Mutational analysis of a minibinder against ribosomal protein uL10

The target was large ribosomal subunit protein uL10 from the Bacteroidota/Chlorobiota group.

Target sequence: MITKQKKVEQVQKLVEKFKKVNSYYFVDFTGMNVESTLQFRRELKKNQMELKVAKNTLLERALAEAGNLPGLKDGFRGPTAVIFGYGDPIAPAKVLKERIEKFQQPVFKGAVVEGVVYGADQLTTLASLPSKSDIIASILGSLNAPISGVVGAINAVIRDLAYVIEEVAKKNSK

Starting binder sequence: SGLSPEERARRKQRRLGMKIIKEARKAKKKVEEGKPSEAHMRSIRRTLRKSKKSIMGLSFMEDVVDFIFLLHIAKAELKAVL

A model of the two together, with the target as the first chain:
């Protein structure tokens, strides 16, 4: 039995990480051997990401204490690792999607991105979102008219959203 | 409390973005269940109008980018039922 002091330290370290990041991802690493896991950890580190394995009860305690209890019902079944993204909130989704397509490992269990909870079946949706660096690049690509670049980006997404709202309303009203 | 005007504007804009996402998820669930979603769609439209006005109060491009990202999240939720 790990001492209560060691458990408190582990939870406290996790709480600090959960408060520091705007996104984190849960994976099942079952079936990955030591060499594959080390290669994966190195790949993550190169992309400003970190893999942390912890018992599900400690993860739940840390999330609750950080004030960010996710709606990941049933998400902590089996071995769980957390990927912390210290850079762009969507970058880990893109890295995970590419790796899972190549190696079928790890298995995506869910994520919290900007406080929004995503389930295991939503990795492709997450990876399709523009990164914040993509949004910045789009704005800066209008350097001849930088204020119109910002206004243009805002208006474009609002217009797209208004269109989708109208289409859903039409479909739902039958 | 003594929040700066810049911090108050950031918090307000973030609350509006998160409300749009929450209502988009509720609307998506209603559509998936074959139930009316109009109340949630009206809430989204109203909140979008508020957010378009309040975004002018943001001082930093990072906060604008954060809000745009939240709108992309909401858009993706609603597109899933089309």
């Amino acid at each position: 039995m790990i001492t209560k002091q060691k458990k408190v330290e582990q939870v406290q370290k996790l709480v600090e990480k959960f408060k520091k990041v705007n996104s984190y991802y849960f994976v099942d690493f079952t079936g990955m051997n030591v060499e594959s896991t080390l290669q994966f950890r190195r790949e993550l580190k190169k992309n400003q990401m970190e893999l942390k394995v912890a018992k599900n009860t400690l993860l739940e305690r840390a999330l609750a204490e950080a004030g960010n209890l996710p709606g990941l019902k049933d998400g902590f079944r089996g071995p769980t690792a957390v990927i912390f993204g210290y850079g762009d909130p969507i970058a880990p989704a893109k890295v995970l999607k590419e790796r899972i397509e190549k190696f079928q490992q790890p298995v995506f269990k869910g994520a919290v991105v900007e406080g929004v909870v995503y389930g295991a079946d939503q990795l492709t949706t997450l990876a399709s979102l523009p990164s914040k660096s993509d949004i910045i690049a789009s704005i800066l690509g209008s350097l001849n008219a930088p204020i119109s670049g910002v206004v243009g980006a805002i208006n474009a997404v609002i217009r797209d959203l208004a269109y989708v709202i109208e289409e859903v309303a039409k479909k739902n009203s039958k | 409390s003594g929040l700066s005007p810049e911090e108050r504007a950031r918090r307000k804009q973030r609350r509006l973005g998160m409300k749009i996402i929450k209502e988009a998820r509720k609307a998506k669930k209603k559509v998936e269940e074959g139930k009316p979603s109009e109340a949630h769609m009206r809430s989204i439209r109203r909140t979008l109008r508020k957010s378009k006005k309040s975004i002018m109060g943001l001082s930093f491009m990072e906060d604008v980018v954060d809000f745009i990202f939240l709108l992309h999240i909401a858009k993706a939720e609603l597109k899933a039922v089309l």

All structures and binding outcomes were computed predictions, unsupported by any experiment.

(1) With p.Lys35Gly/p.Lys75Val/p.Val81Arg, the complex was predicted to form far less readily than with the starting design. Binder Lys75 had formed a salt bridge with target Asp160, and the backbones of binder Lys35 and Val81 had hydrogen-bonded to target Asn172 and Lys171, respectively. Valine could not retain the salt bridge, but without a reliable model of the complex, no single mutation could be blamed.

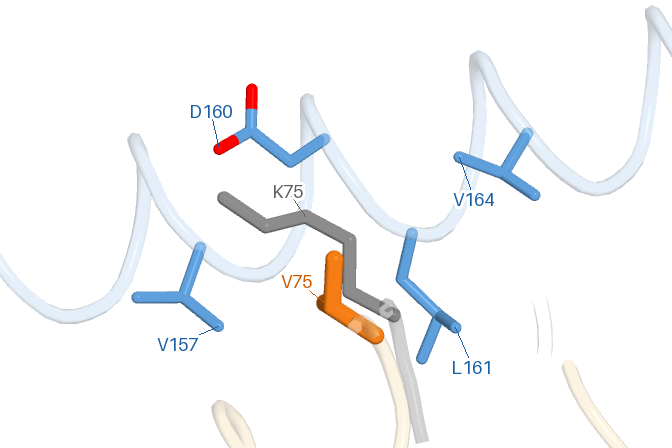
Mutation p.Lys75Val near target Asp160 and Val164, with the old side chain gray, the new one orange and target residues blue. These views use one predicted model apiece and draw its polar contacts as dashes; the discussion ignores those that don't recur across predictions.

(2) The mutations p.Arg14Asn/p.Leu48Ile/p.Ile73Phe were expected to weaken binding. Binder Phe73 settled against target Val113, Val116, Tyr118 and Leu129, which isoleucine had only grazed, and binder Ile48 still met target Leu161. However, the short, neutral Asn14 lost arginine's salt bridge and hydrogen bond to target Glu114, and binder Arg45 lost its bridge to target Glu166. These polar losses may have outweighed the added packing.

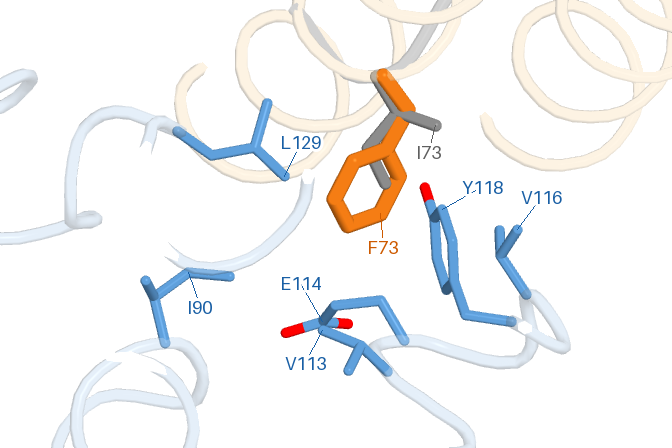
Mutation p.Ile73Phe near target Val113, Val116, Tyr118 and Leu129.

(3) The p.Ile44Val/p.Leu48Trp mutant, also built from the starting design, was predicted to be a much weaker binder. Binder Ile44 and Leu48 had rested against target Ile165 and Leu161, respectively. Tryptophan may have been too bulky between the helices, although no dependable structure emerged to show this.

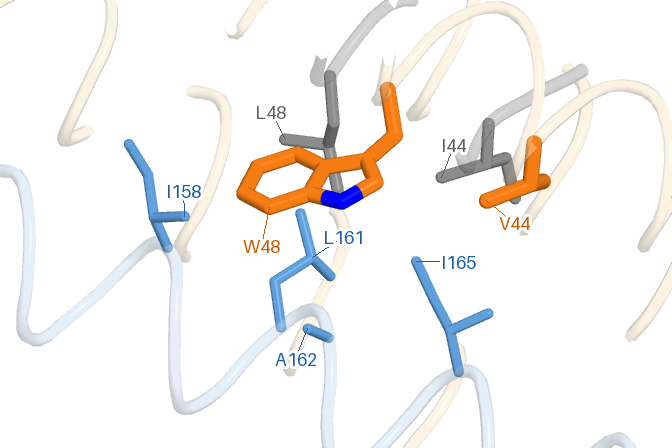
Mutations p.Ile44Val/p.Leu48Trp near target Leu161 and Ile165.

(4) When the binder carried p.His72Met/p.Lys75Val/p.Val81Arg, the complex was expected to form much less readily. Binder His72 had lain against target Pro130 and Val157, but the mutant could not be placed with confidence. Suspicion fell on the two mutations shared with the first mutant.

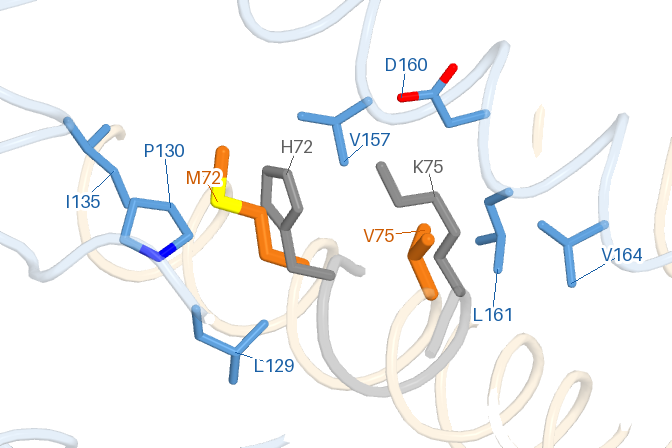
Mutations p.His72Met/p.Lys75Val near target Pro130, Val157 and Asp160.

(5) Introducing p.Ser37Tyr/p.Met41Leu/p.Asp66Tyr was predicted to weaken binding. Binder Tyr37 and Leu41 maintained contact with target Asn172 and Ile165, respectively. Binder Tyr66 gave up aspartate's salt bridge to target Lys132 and leaned on target Glu114, which lost its bonds to binder Arg14. The lost charge pairs offered a plausible explanation.

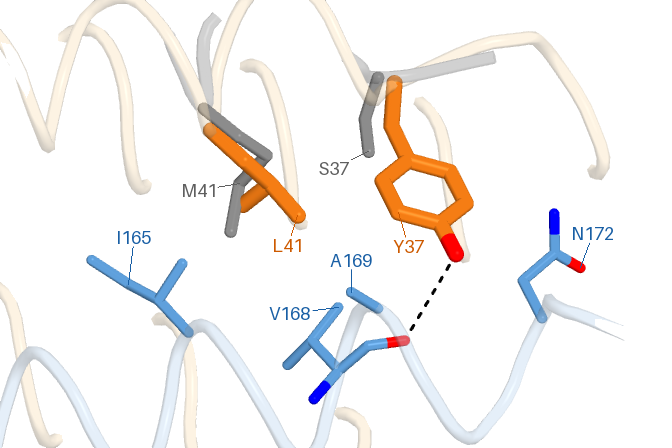
Mutations p.Ser37Tyr/p.Met41Leu near target Ile165, Val168 and Asn172.

(6) The p.Ile68Met/p.Ile73Met mutant was predicted to be a stronger binder than the starting design. Binder Met68 kept its contacts with target Ile135, Ala153 and Ile154 and added Ile139. Binder Met73 nestled against target Val113, Glu114, Val116 and Tyr118, a patch isoleucine had scarcely reached. Long, flexible methionines probably fitted these largely nonpolar surfaces better, although neither was tested alone. Both were carried forward in the best design so far.

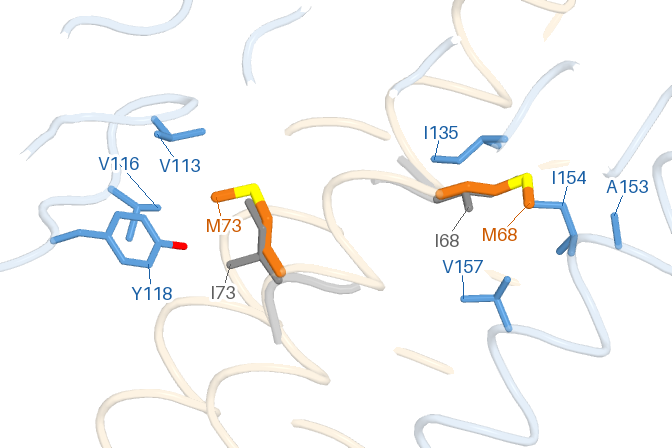
Mutations p.Ile68Met/p.Ile73Met near target Val116, Tyr118, Ile135 and Ile154.

(7) With p.Lys52Trp/p.His72Ile/p.Ala76His added to that design, the complex was predicted to form less readily. Binder Trp52 stayed on target Ile158 and gained a hydrogen bond to target Asn155, binder Ile72 kept histidine's partners, and binder His76 reached target Leu129. These retained and added contacts did not explain the decline.

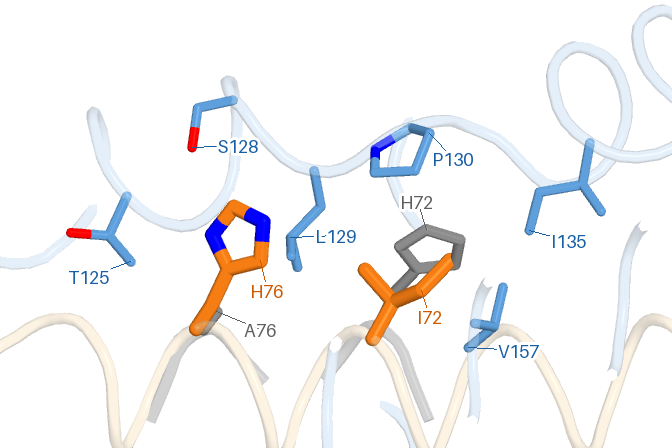
Mutations p.His72Ile/p.Ala76His near target Leu129, Pro130 and Val157.

(8) The pair p.Arg14Lys/p.Arg25Trp was expected to weaken binding. Binder Lys14 preserved the salt bridge to target Glu114, whereas binder Trp25 lost both arginine's packing against target Val116 and its hydrogen bond to the backbone of target Val117. Losing that long, flexible hydrogen-bond donor seemed the likelier cause.

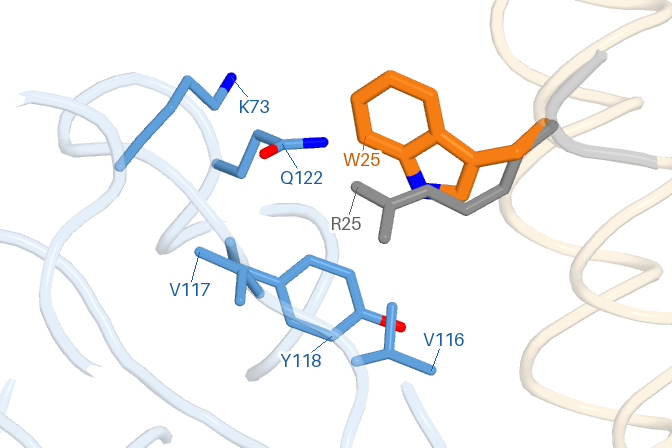
Mutation p.Arg25Trp near target Val116, Val117 and Tyr118.

(9) The p.Val31Asn/p.Leu71Asn mutant, built from the best design so far, was computed to be the weaker binder. Binder Asn31 lost valine's contact with target Asn172, which also lost its hydrogen bonds to the backbones of binder Lys35 and Ser37. Binder Asn71 lay against target Val157 and Leu161, where a polar amide probably shed water without gaining a bonding partner.

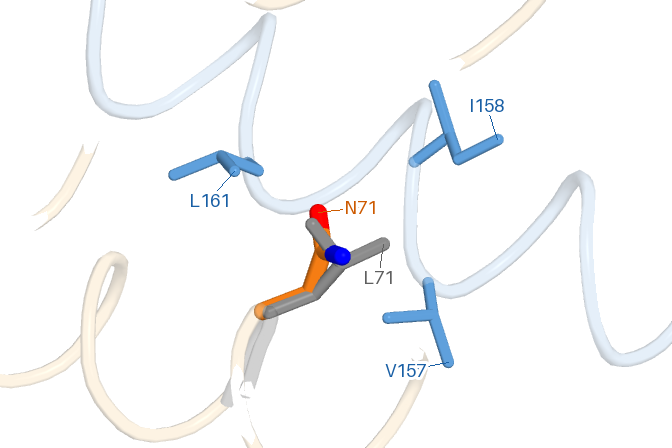
Mutation p.Leu71Asn near target Val157, Ile158 and Leu161.

(10) After p.Arg25Glu/p.Arg45Pro/p.Leu48Ala, the complex was predicted to form far less readily. Binder Arg25 had bonded to the target backbone, binder Arg45 had paired with target Glu166, and binder Leu48 had covered target Ile158 and Leu161. No trustworthy arrangement was obtained, but proline may have disrupted the binder's second helix while alanine removed hydrophobic bulk.

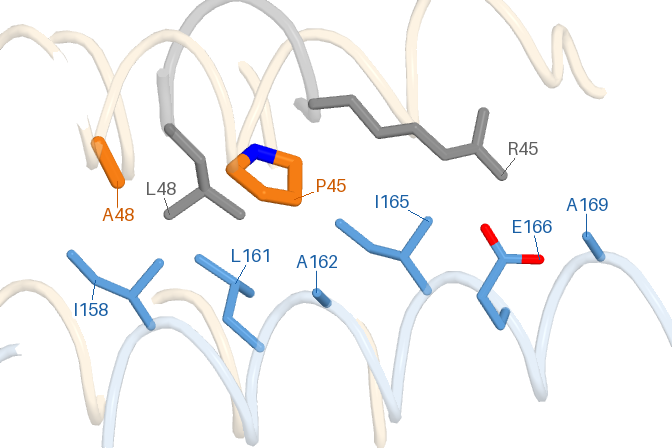
Mutations p.Arg45Pro/p.Leu48Ala near target Leu161, Ile165 and Glu166.

(11) The mutations p.His72Met/p.Lys75Val were expected to leave binding about as it was, and were not kept. Binder Met72 retained target Pro130, Ile135 and Val157 as partners, while binder Val75 touched target Asp160 and Leu161 without a salt bridge. That bridge thus appeared dispensable here. The contrast with the fourth mutant implicated p.Val81Arg, although the parent designs also differed.

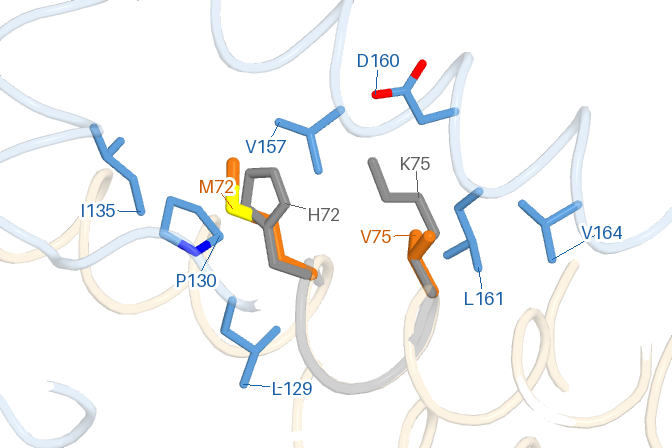
Mutations p.His72Met/p.Lys75Val near target Ile135, Asp160 and Leu161.

(12) The p.Lys35Gly/p.Asp66His/p.Val81Arg mutant was predicted to bind much more weakly than the best design so far. Binder Asp66 had paired with target Lys132, and binder Lys35 and Val81 had held the target around Val168, Lys171 and Asn172. As with every earlier mutant bearing Arg81, the binder's placement was uncertain, suggesting that arginine suited this interface poorly.

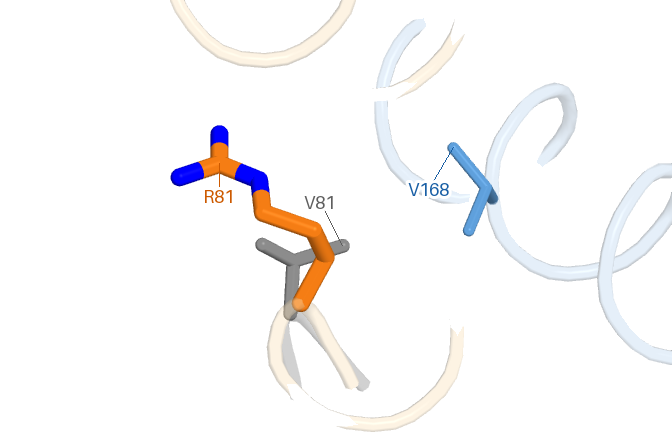
Mutation p.Val81Arg near target Val168.

(13) With p.Gln13Lys/p.His40Leu/p.Asp66His, the complex was predicted to form more readily, and all three mutations were carried forward. Binder position 13 remained without stable target contact, but binder Leu40 found target Val116, where histidine had lacked a partner. Binder His66 exchanged the salt bridge to target Lys132 for packing there and a hydrogen bond to target Glu114, perhaps suiting that acidic neighbor better than aspartate had. The binder also shifted: its Arg14, Ile21 and Arg25 lost contacts with target Glu114 or Val116, while its Leu16 and Ile20 reached target Ile147. No one mutation could be credited.

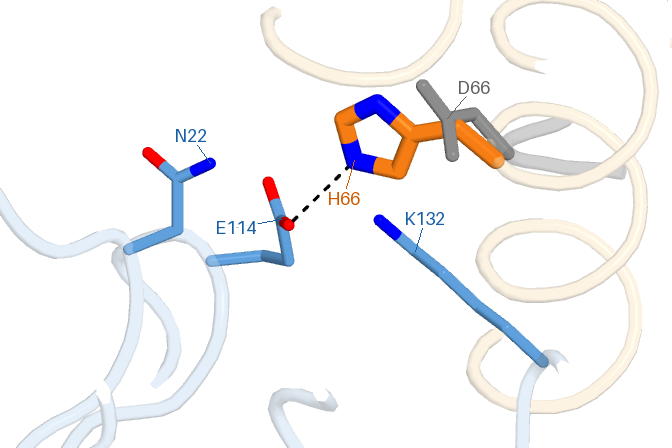
Mutation p.Asp66His near target Glu114 and Lys132.

(14) Adding p.Leu16Asp/p.Lys75Val/p.Val81Arg was expected to leave binding essentially unchanged, and the mutant was set aside. Binder Asp16 still touched target Ile147, and binder Val75 traded the bridge to target Asp160 for contact with target Leu161. Binder Arg81 kept valine's contacts with target Val168 and Lys171, so the shifted arrangement apparently accommodated arginine.

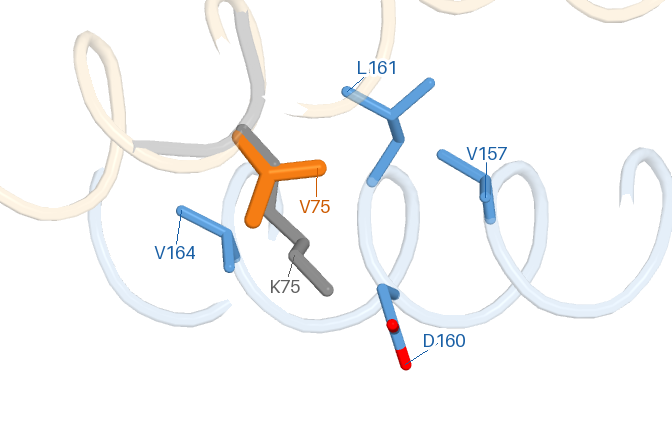
Mutation p.Lys75Val near target Asp160 and Leu161.

(15) The p.Ala39Phe/p.Ala74Lys/p.Leu78Ile mutant, built from the best design so far, was predicted to be by far the weaker binder. Binder Ala39 had only brushed target Glu114, Gly115 and Val116, binder Ala74 had skirted target Leu161, and binder Leu78 had rested on target Ile165. The alanine sites may have lacked room for large side chains, but the modelled complex was too uncertain to tell.

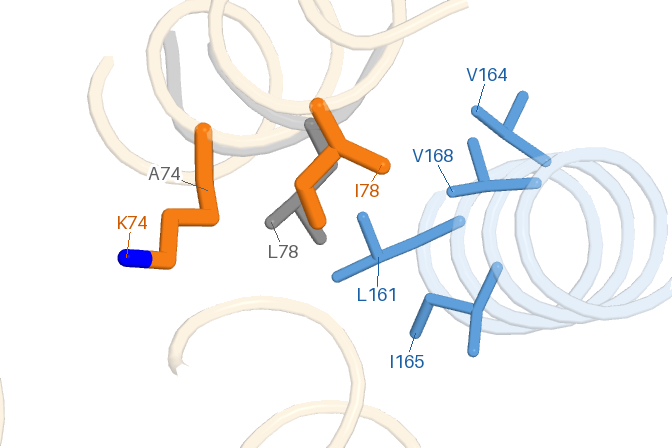
Mutations p.Ala74Lys/p.Leu78Ile near target Leu161, Val164 and Ile165.

(16) With p.Leu16Asp/p.Met68Ile/p.Val81Arg, the complex was predicted to form more readily, and the mutations were kept. Binder Asp16 stayed against target Ile147, and binder Arg81 kept its backbone hydrogen bond to target Lys171 but left target Val168. The restored binder Ile68 held target Ile135 and Ile154 while releasing Ile139 and Ala153. The contacts did not readily explain the gain; comparison with the fourteenth mutant pointed to binder Ile68, the retained Lys75, or both.

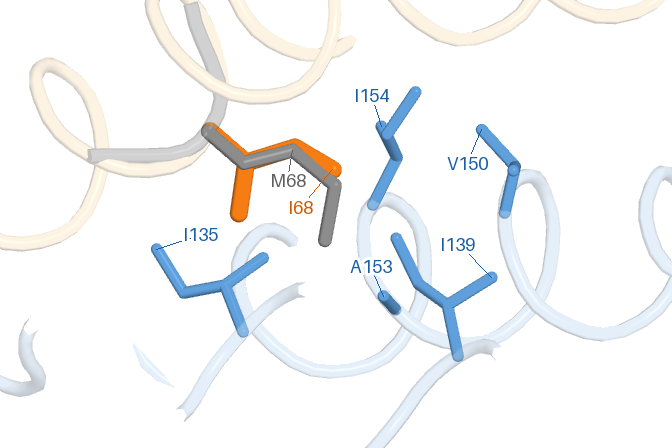
Mutation p.Met68Ile near target Ile135, Ile139 and Ile154.

This last mutant was the best design overall, with a confidently modelled interface and far better predicted binding than the starting design, from which it differed by p.Gln13Lys/p.Leu16Asp/p.His40Leu/p.Asp66His/p.Ile73Met/p.Val81Arg.

Final binder sequence: SGLSPEERARRKKRRDGMKIIKEARKAKKKVEEGKPSEALMRSIRRTLRKSKKSIMGLSFMEDVVHFIFLLHMAKAELKARL

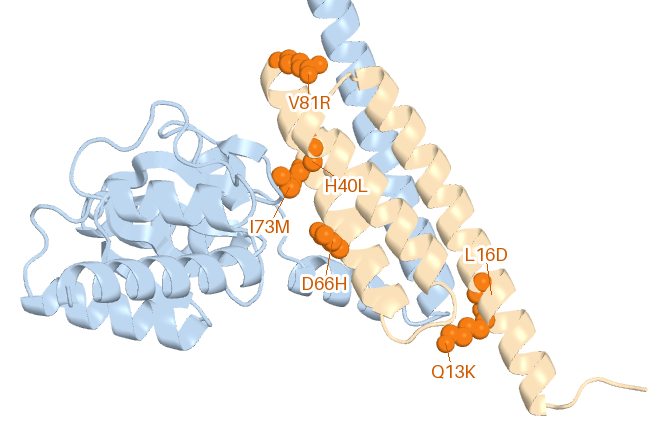
The final complex, with the target pale blue, the binder pale orange and side chains that differ from the start as orange spheres.

Overall, the predictions favored a hydrophobic face on the binder's third helix. Its Val65, Ile68, Leu71 and Leu78 covered the target's helical Ile135, Ile154, Val157 and Ile165, while its aromatic Phe69 and flexible Met73 occupied the patch around target Val113 and Leu129. In the shifted arrangement, nonpolar binder Ile20, Ala27 and Val31 followed the target from Ile147 to Leu161, and binder Leu40 met target Val116. Polar contacts bordered this core: binder His66 with target Glu114, the backbone of binder residue 81 with target Lys171, and the apparently replaceable binder Lys75 with target Asp160.

Because mutations always came in groups, the features to avoid remained inferences. The predictions disfavored binders with a polar residue at position 71, large residues at 39 and 74, or proline in the second helix. Before the shift, they also disfavored designs that replaced binder Arg25 or Leu48 or introduced Arg81. The later acceptance of Arg81 suggested that the side chain a position needed depended on how the whole binder sat on the target.